# A nanobody against an MqsR family toxin

The starting design was a 113-residue nanobody modelled against a type II toxin-antitoxin system MqsR family toxin from Coriobacteriales. All structures and outcomes here came from prediction, and none from an assay.

Target sequence: MGRERRRPTYSLATAKALAASGEISMNRRIRTFVKNRTDWVNASDFIRKLFEAADEAHFSKSMDLDIIPGTWADVYKIPFDGETWYVKFFIEGDAVRLNVLSANWDGYIH

Starting nanobody: QVQLVESGGGLVQPGRSLRLSCAASGYIADYIVMAWYRQAPGKQRELVASILDSGRTYYADSVKGRFTISRDNGKNTVYLQMNSLKPEDTAVYYCNVGFDDYWGQGTQVTVSS

Backbone model:
Amino acid sequence: MGRERRRPTYSLATAKALAASGEISMNRRIRTFVKNRTDWVNASDFIRKLFEAADEAHFSKSMDLDIIPGTWADVYKIPFDGETWYVKFFIEGDAVRLNVLSANWDGYIH
Amino acid sequence: QVQLVESGGGLVQPGRSLRLSCAASGYIADYIVMAWYRQAPGKQRELVASILDSGRTYYADSVKGRFTISRDNGKNTVYLQMNSLKPEDTAVYYCNVGFDDYWGQGTQVTVSS
Repeated sequence: MGRERRRPTYSLATAKALAASGEISMNRRIRTFVKNRTDWVNASDFIRKLFEAADEAHFSKSMDLDIIPGTWADVYKIPFDGETWYVKFFIEGDAVRLNVLSANWDGYIH
Repeated sequence: QVQLVESGGGLVQPGRSLRLSCAASGYIADYIVMAWYRQAPGKQRELVASILDSGRTYYADSVKGRFTISRDNGKNTVYLQMNSLKPEDTAVYYCNVGFDDYWGQGTQVTVSS
């Protein structure tokens, strides 16, 4: 059972700052998607630029994570590089690390 | 493709301990979250414990204080130490590399007098 909220759990400015500083962790599926479906060579650079393009108006929802109960993740749908990107992330600790759980074309089925 | 192989299950008496292992192909450090789930006959698969690549852990209320999840990136293995086992813990235990929908075949744990 996953709960949803209509307001962000995390500051987008904090997420952007973590991305810009390289404090990023991401799942292997994201690296594979970026490599196979885009012209980007470096997935970390891709994520940094994707978050640079993110705006508060792109916010979609916040959701409770089944695999990490009590932790909320924010979902944004970000126009970037000719596509709309579904991005799901959470911030660990007091602005220590940006954990990107999903980054793929909106509506893409893996 | 990640391959996951669970082991360490068995038949034990209540109050005893077991240690489950999950050997993964590929680097487990590439996954933000790894988890153990369990499924008893006729029930839905439920989260038992998860561990972030940072070392932060989460536990289901029913196992908190009794079970410990850990990961050893050098051995490419995730563990579940299960202490003070109860009949309610009887299930097939599965390892999962979070947010990829890939599962191993599981290992049976049976706790019975």

Numbering is sequential along each chain and follows no antibody scheme. In CDR1, Ile32 lay across target strand residues including Phe90 and Leu101, while Asp30 and Tyr31 met target Arg28. The binder's Val33, Ala35, Leu47, Ser50 and Tyr58 gathered around the target loop carrying Ile67, Ile68 and Pro69. CDR2 also reached target Glu92, and CDR3 reached target Arg29.

Each variant was compared with the reference, the best design up to that point.

## 1. Y31F and N96S

Checked in silico, Y31F with N96S looked like a wash for binding, and neither edit was kept. Binder Phe31 rested against target Arg28 as the tyrosine had, suggesting that the hydroxyl was dispensable. In CDR3, Asn96 had only grazed target Ile67, and serine made no lasting contact.

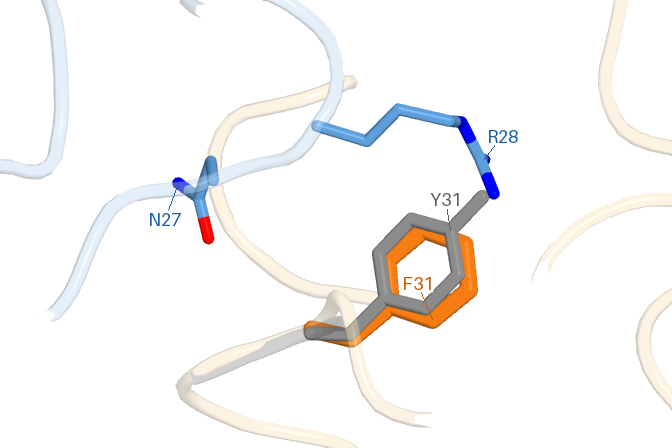
Y31F beside target Asn27 and Arg28, with the old side chain gray, the new one orange and target residues blue. Throughout, dashed lines are the polar contacts of just the one model drawn; only those that persist from model to model count as bonds in the text.

## 2. I32F and D100S

Computed against the reference, I32F with D100S was strongly negative for binding and was dropped. The variant could not be placed reliably on the target. Binder Ile32 had fitted among target Ser25, Met26, Asn27, Phe90, Asn99 and Leu101, where a ring may be too bulky. D100S also removed a salt bridge to target Arg29, so either edit could have contributed.

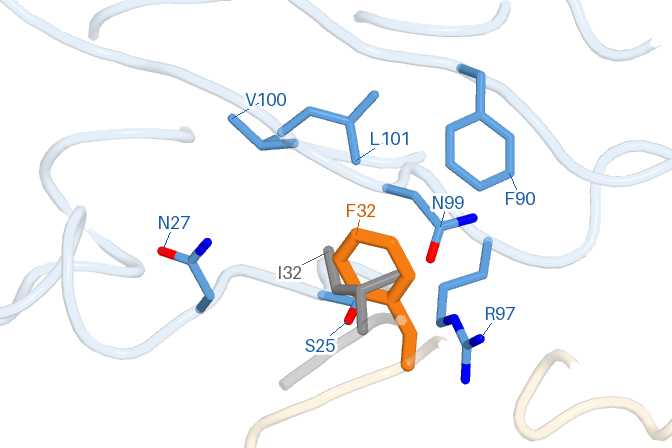
I32F among target Ser25, Asn27, Phe90, Arg97, Asn99, Val100 and Leu101.

## 3. L52I and D100V

The predicted effect of L52I with D100V on binding was positive, and this variant became the reference. In CDR2, Ile52 kept leucine's contacts with target Ile68, Phe90 and Glu92. Nearby, binder Arg56 gained a salt bridge to target Glu92 and took over from Tyr58 in hydrogen bonding to target Thr71. Binder Val100 gave up the bridge to target Arg29. Isoleucine's branching may have settled CDR2 more favorably, although the two edits were not separated.

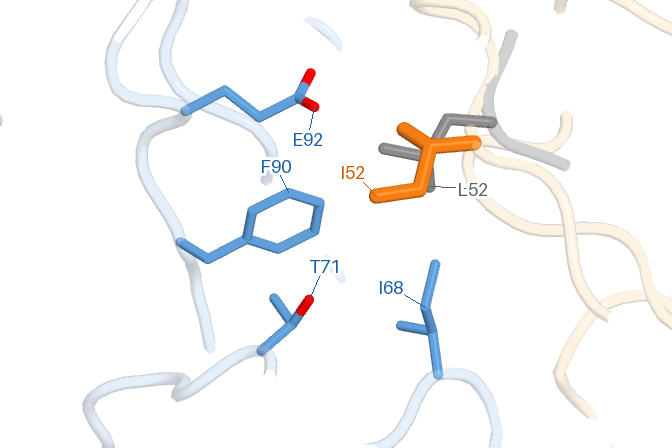
L52I with target Ile68, Thr71, Phe90 and Glu92.

## 4. D30N and S50E

In silico, D30N with S50E looked like a major binding downgrade and was discarded. No trustworthy pose emerged. Binder Asp30 had paired with target Arg28 through both charge and backbone, and Ser50 had hydrogen bonded to the backbone of target Ile67. Neutralizing the first could have cost attraction, while a long acid at the second could have crowded a hydrophobic loop.

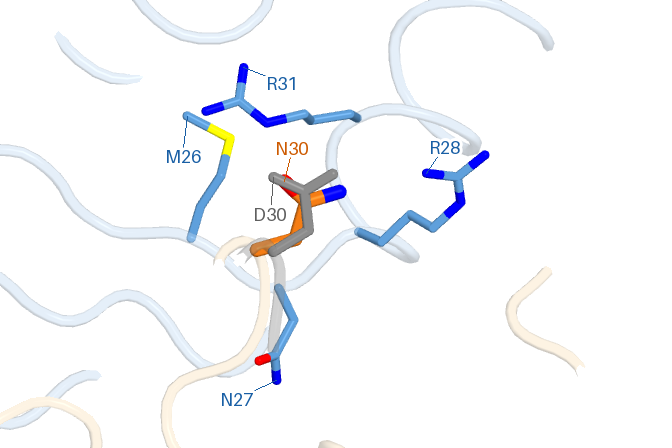
D30N near target Met26, Asn27, Arg28 and Arg31, with the variant laid onto the earlier design's pose.

## 5. V33L

For V33L, the computed outcome was negative for binding, so valine stayed. Leucine kept the contacts with target Ile67 and Ile68 and added target Leu101. However, binder Ser50 came away from target Ile68, and binder Asp101 lost a salt bridge to target Arg29. The longer side chain probably displaced its neighbors.

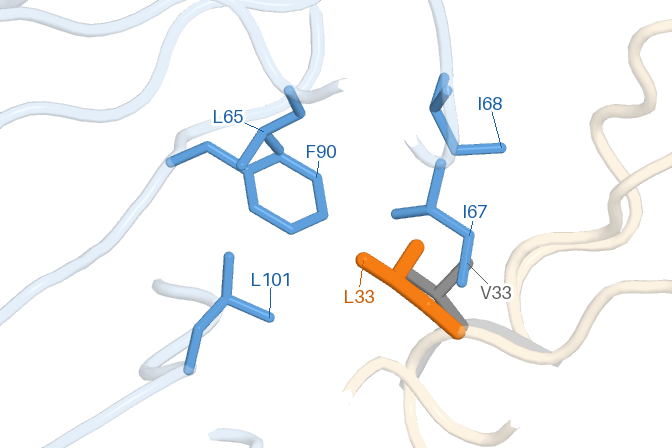
V33L with target Leu65, Ile67, Ile68, Phe90 and Leu101.

## 6. I32P and F99W

The modelled effect of I32P with F99W on binding was negative, and both were left behind. Binder Pro32, which has no backbone NH, lost the hydrogen bond to target Asn27 and no longer reached target Phe90. In CDR3, Trp99 spread across target Asn27, Arg28 and Arg29, where phenylalanine had touched only Arg29. That broader coverage may have been poor compensation for the losses in CDR1.

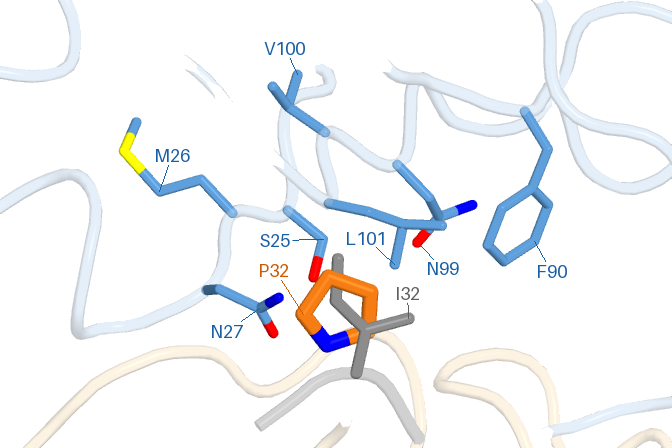
I32P among target Ser25, Met26, Asn27, Phe90, Asn99, Val100 and Leu101.

## 7. D53N

Checked computationally, D53N looked like a binding upgrade and entered the reference. In CDR2, Asp53 had only brushed target Ser25 and Asn99, whereas asparagine hydrogen bonded to Ser25. An amide can donate as well as accept hydrogen bonds. It also removed a negative charge that had sat near target Glu92 in the starting design, which plausibly helped.

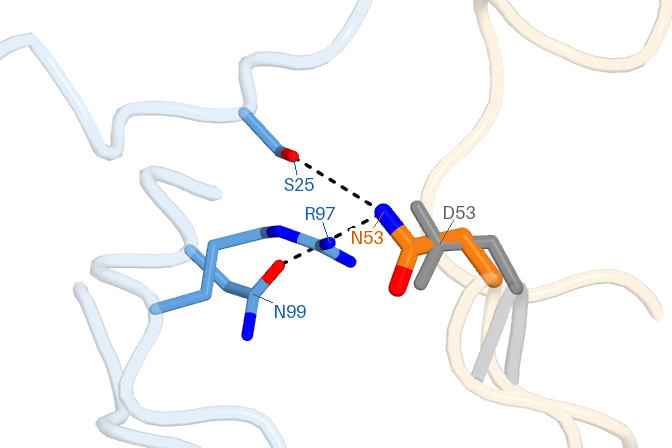
D53N with target Ser25, Arg97 and Asn99.

## 8. Y31K and G98W

Against the reference, Y31K with G98W was computed to be negative for binding and was not retained. Binder Trp98 reached target Leu65, Ile67, Lys88 and Leu101, where glycine had scarcely touched Ile67. Meanwhile, binder Lys31 lost tyrosine's contact with target Arg28, and CDR1 lost hydrogen bonds to target Asn27 and Arg28. Charge repulsion from the lysine or wedging by the tryptophan could explain that retreat.

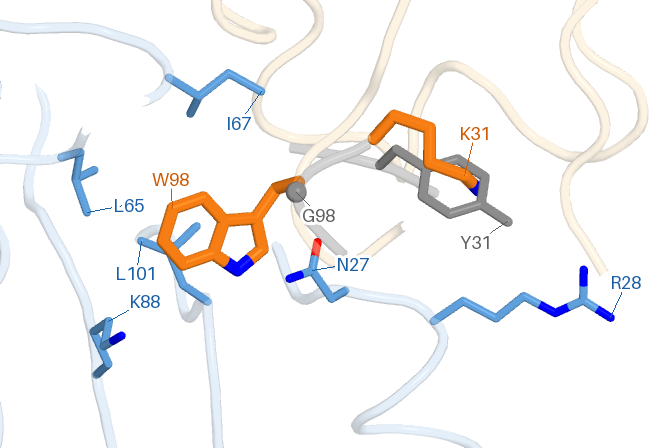
G98W and Y31K with target Asn27, Arg28, Leu65, Ile67, Lys88 and Leu101.

## 9. D30L and S50V

The predicted effect of D30L with S50V on binding was severely negative, so the reference stood. The model found no convincing placement. Valine lacks the hydroxyl with which binder Ser50 had engaged the backbone of target Ile67. Leucine at binder position 30 could still form a backbone bond, but offered no complementary charge to target Arg28.

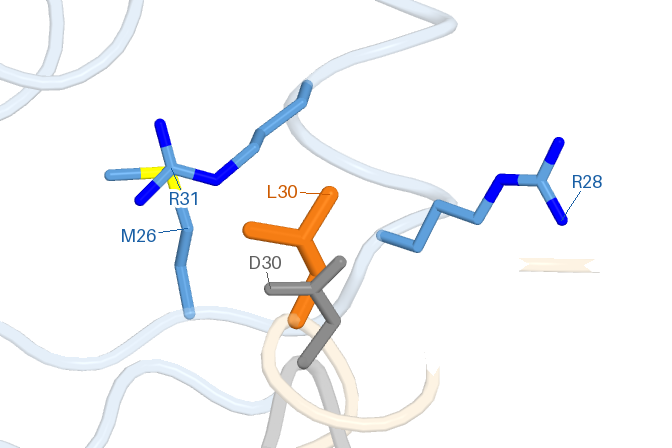
D30L near target Met26, Arg28 and Arg31.

## 10. I32L and N53D

In the model, I32L with N53D looked like a steep binding downgrade and was set aside. Binder Leu32 kept the hydrogen bond to target Asn27 but lost target Phe90 and Val100. Binder Asp53 still bonded to target Ser25 and gained a salt bridge to target Arg97, while binder Arg56 lost its bridge to target Glu92. Undoing D53N probably explained part of the decline, and leucine's different shape may have added to it.

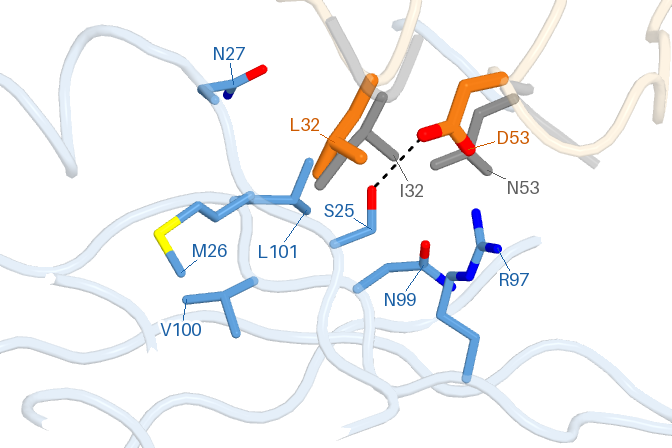
I32L and N53D with target Ser25, Met26, Asn27, Arg97, Asn99, Val100 and Leu101.

## 11. I32F and N53M

The computed outcome of I32F with N53M was sharply negative for binding, and neither was carried forward. No dependable pose was found, and methionine could not have replicated binder Asn53's hydrogen bond to target Ser25. Both variants containing I32F had now lost their pose, which pointed to crowding at that position without isolating it.

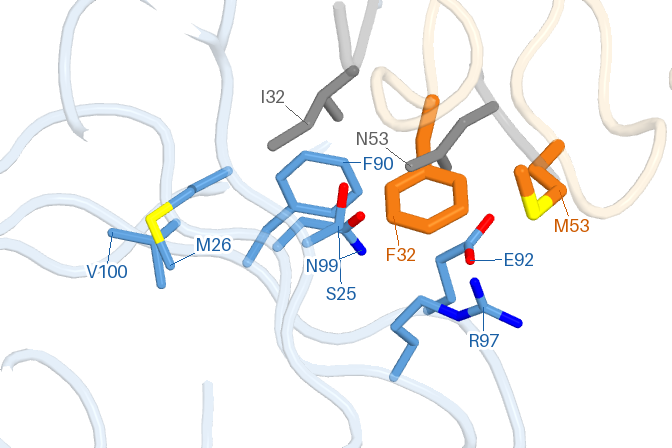
I32F and N53M with target Ser25, Met26, Phe90, Glu92, Arg97, Asn99 and Val100.

## 12. D30S and S50I

The expected effect of D30S with S50I on binding was strongly negative, leaving the reference unchanged. The binder's placement was again uncertain. Like glutamate and valine, isoleucine put a larger group without a hydroxyl against the target's Ile67 loop. Binder positions 30 and 50 had changed together each time, however, so the loss of Asp30 beside target Arg28 remained another explanation.

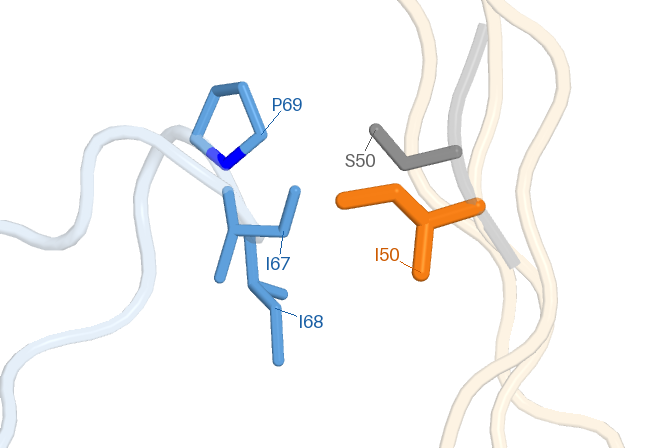
S50I against target Ile67, Ile68 and Pro69.

## 13. V33P

Checked in silico, V33P looked like a large binding downgrade and was rejected. Proline still touched target Ile67 and Ile68, but the binder's Arg56 and Asp101 lost their salt bridges to target Glu92 and Arg29, respectively. Binder Ser50 also left target Ile68. Proline's constrained backbone may have shifted the surrounding loops.

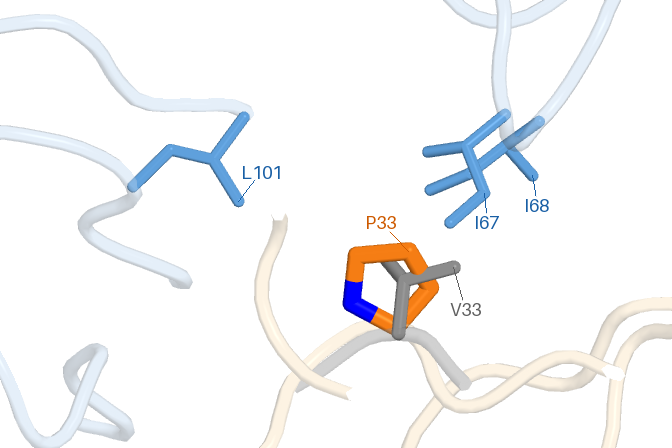
V33P with target Ile67, Ile68 and Leu101.

## 14. S54G and Y58F

Computed against the reference, S54G with Y58F was flat for binding and was not adopted. Binder Gly54 gave up serine's hydrogen bond to target Glu92, while Phe58 lay against target Pro69 as tyrosine had. Neither CDR2 hydroxyl seemed essential, perhaps because binder Arg56 already engaged that part of the target.

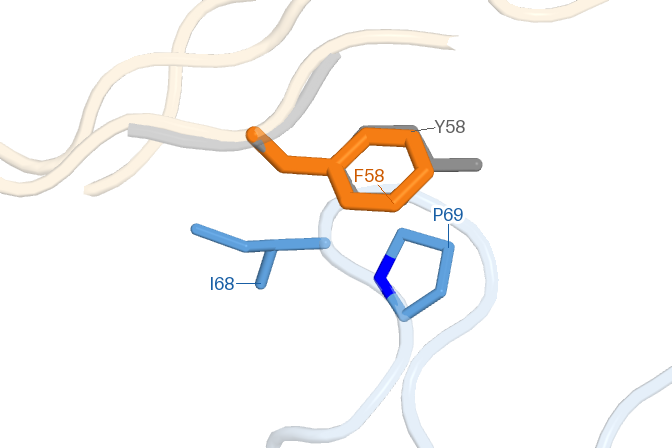
Y58F beside target Ile68 and Pro69.

## 15. A29S and V100D

The predicted effect of A29S with V100D on binding was positive, and both joined the reference. Binder position 29 made no stable contact before or after. Where valine had been disengaged, binder Asp100 nestled against target Asn27 and Arg28 and hydrogen bonded to the backbone of target Arg28 and Arg29. CDR1 gave up its own hydrogen bonds to target Asn27 and Arg28. The aspartate, now placed differently than at the start, was the likelier source of the gain, though an indirect role for Ser29 remained possible.

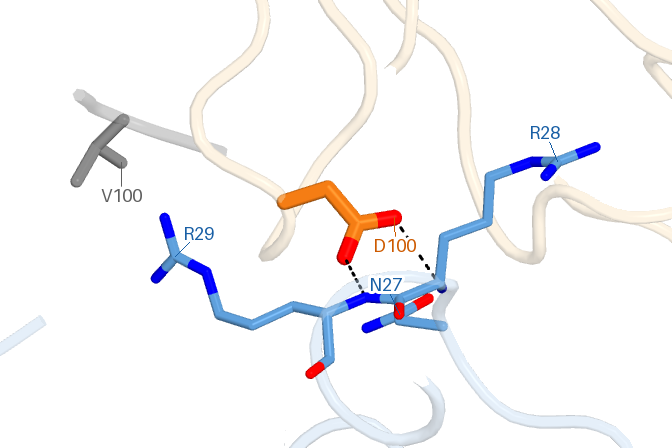
V100D with target Asn27, Arg28 and Arg29, with the old binder laid onto the new pose.

## 16. I28T and V33L

In silico, I28T with V33L looked like a binding downgrade and was not kept. Binder position 28 stayed clear of the target, and Leu33 retained valine's contacts with target Ile67 and Ile68. Binder Asp100, however, lost its hold on target Asn27 and Arg28. Since V33L had also been unfavorable alone, leucine was the more probable cause.

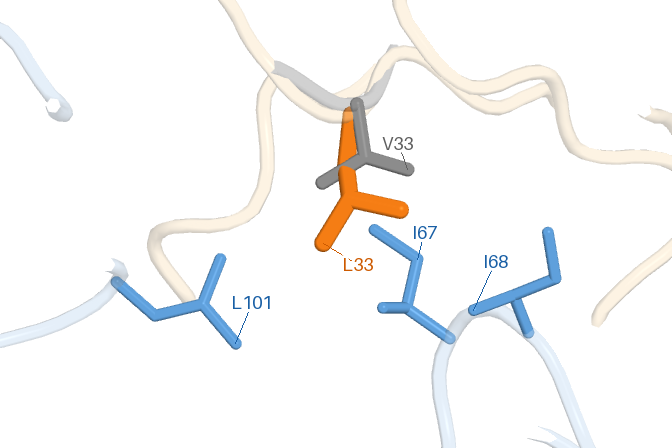
V33L with target Ile67, Ile68 and Leu101.

## What the predictions favor

The best design came from variant 15 and differed from the start by A29S, L52I and D53N. Its interface was modelled with confidence, and its predicted binding was far better than the starting design's.

Final nanobody: QVQLVESGGGLVQPGRSLRLSCAASGYISDYIVMAWYRQAPGKQRELVASIINSGRTYYADSVKGRFTISRDNGKNTVYLQMNSLKPEDTAVYYCNVGFDDYWGQGTQVTVSS

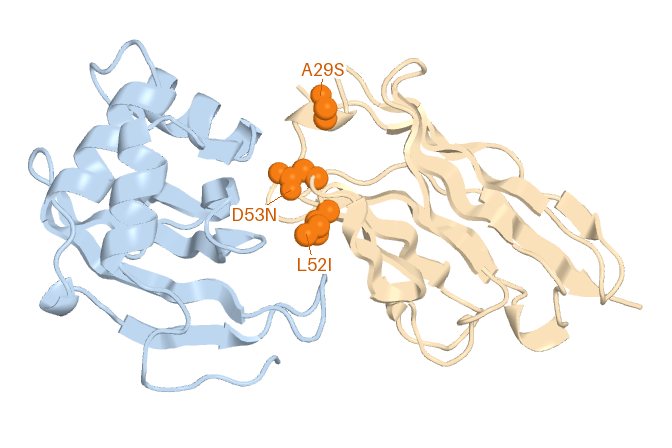
The final complex, with the target pale blue, the binder pale orange and side chains that differ from the start as orange spheres.

The predictions favored compact, branched hydrophobic residues at the center of the interface. Binder Ile32 covered target Phe90 and Leu101, Val33 met target Ile67 and Ile68, and Ile52 spanned target Ile68 and Phe90. Beside them, the small hydroxyl side chain of binder Ser50 bonded to the backbone of target Ile67.

Around this core, the preferred binder residues were polar: neutral Asn53 near target Ser25 and Asn99, Arg56 against target Glu92, and Asp100 and Asp101 at target Arg28 and Arg29. Tyrosine or phenylalanine served at binder positions 31 and 58.

The clearest edits to avoid were leucine or proline at binder position 33 and aspartate at 53. Replacing Ile32, replacing Asp30 and Ser50, or adding tryptophan at 98 or 99 also lowered predicted binding, though only paired edits tested these. Extra contacts often came at the expense of existing ones, so the models favored preserving the fit of the core over adding bulk.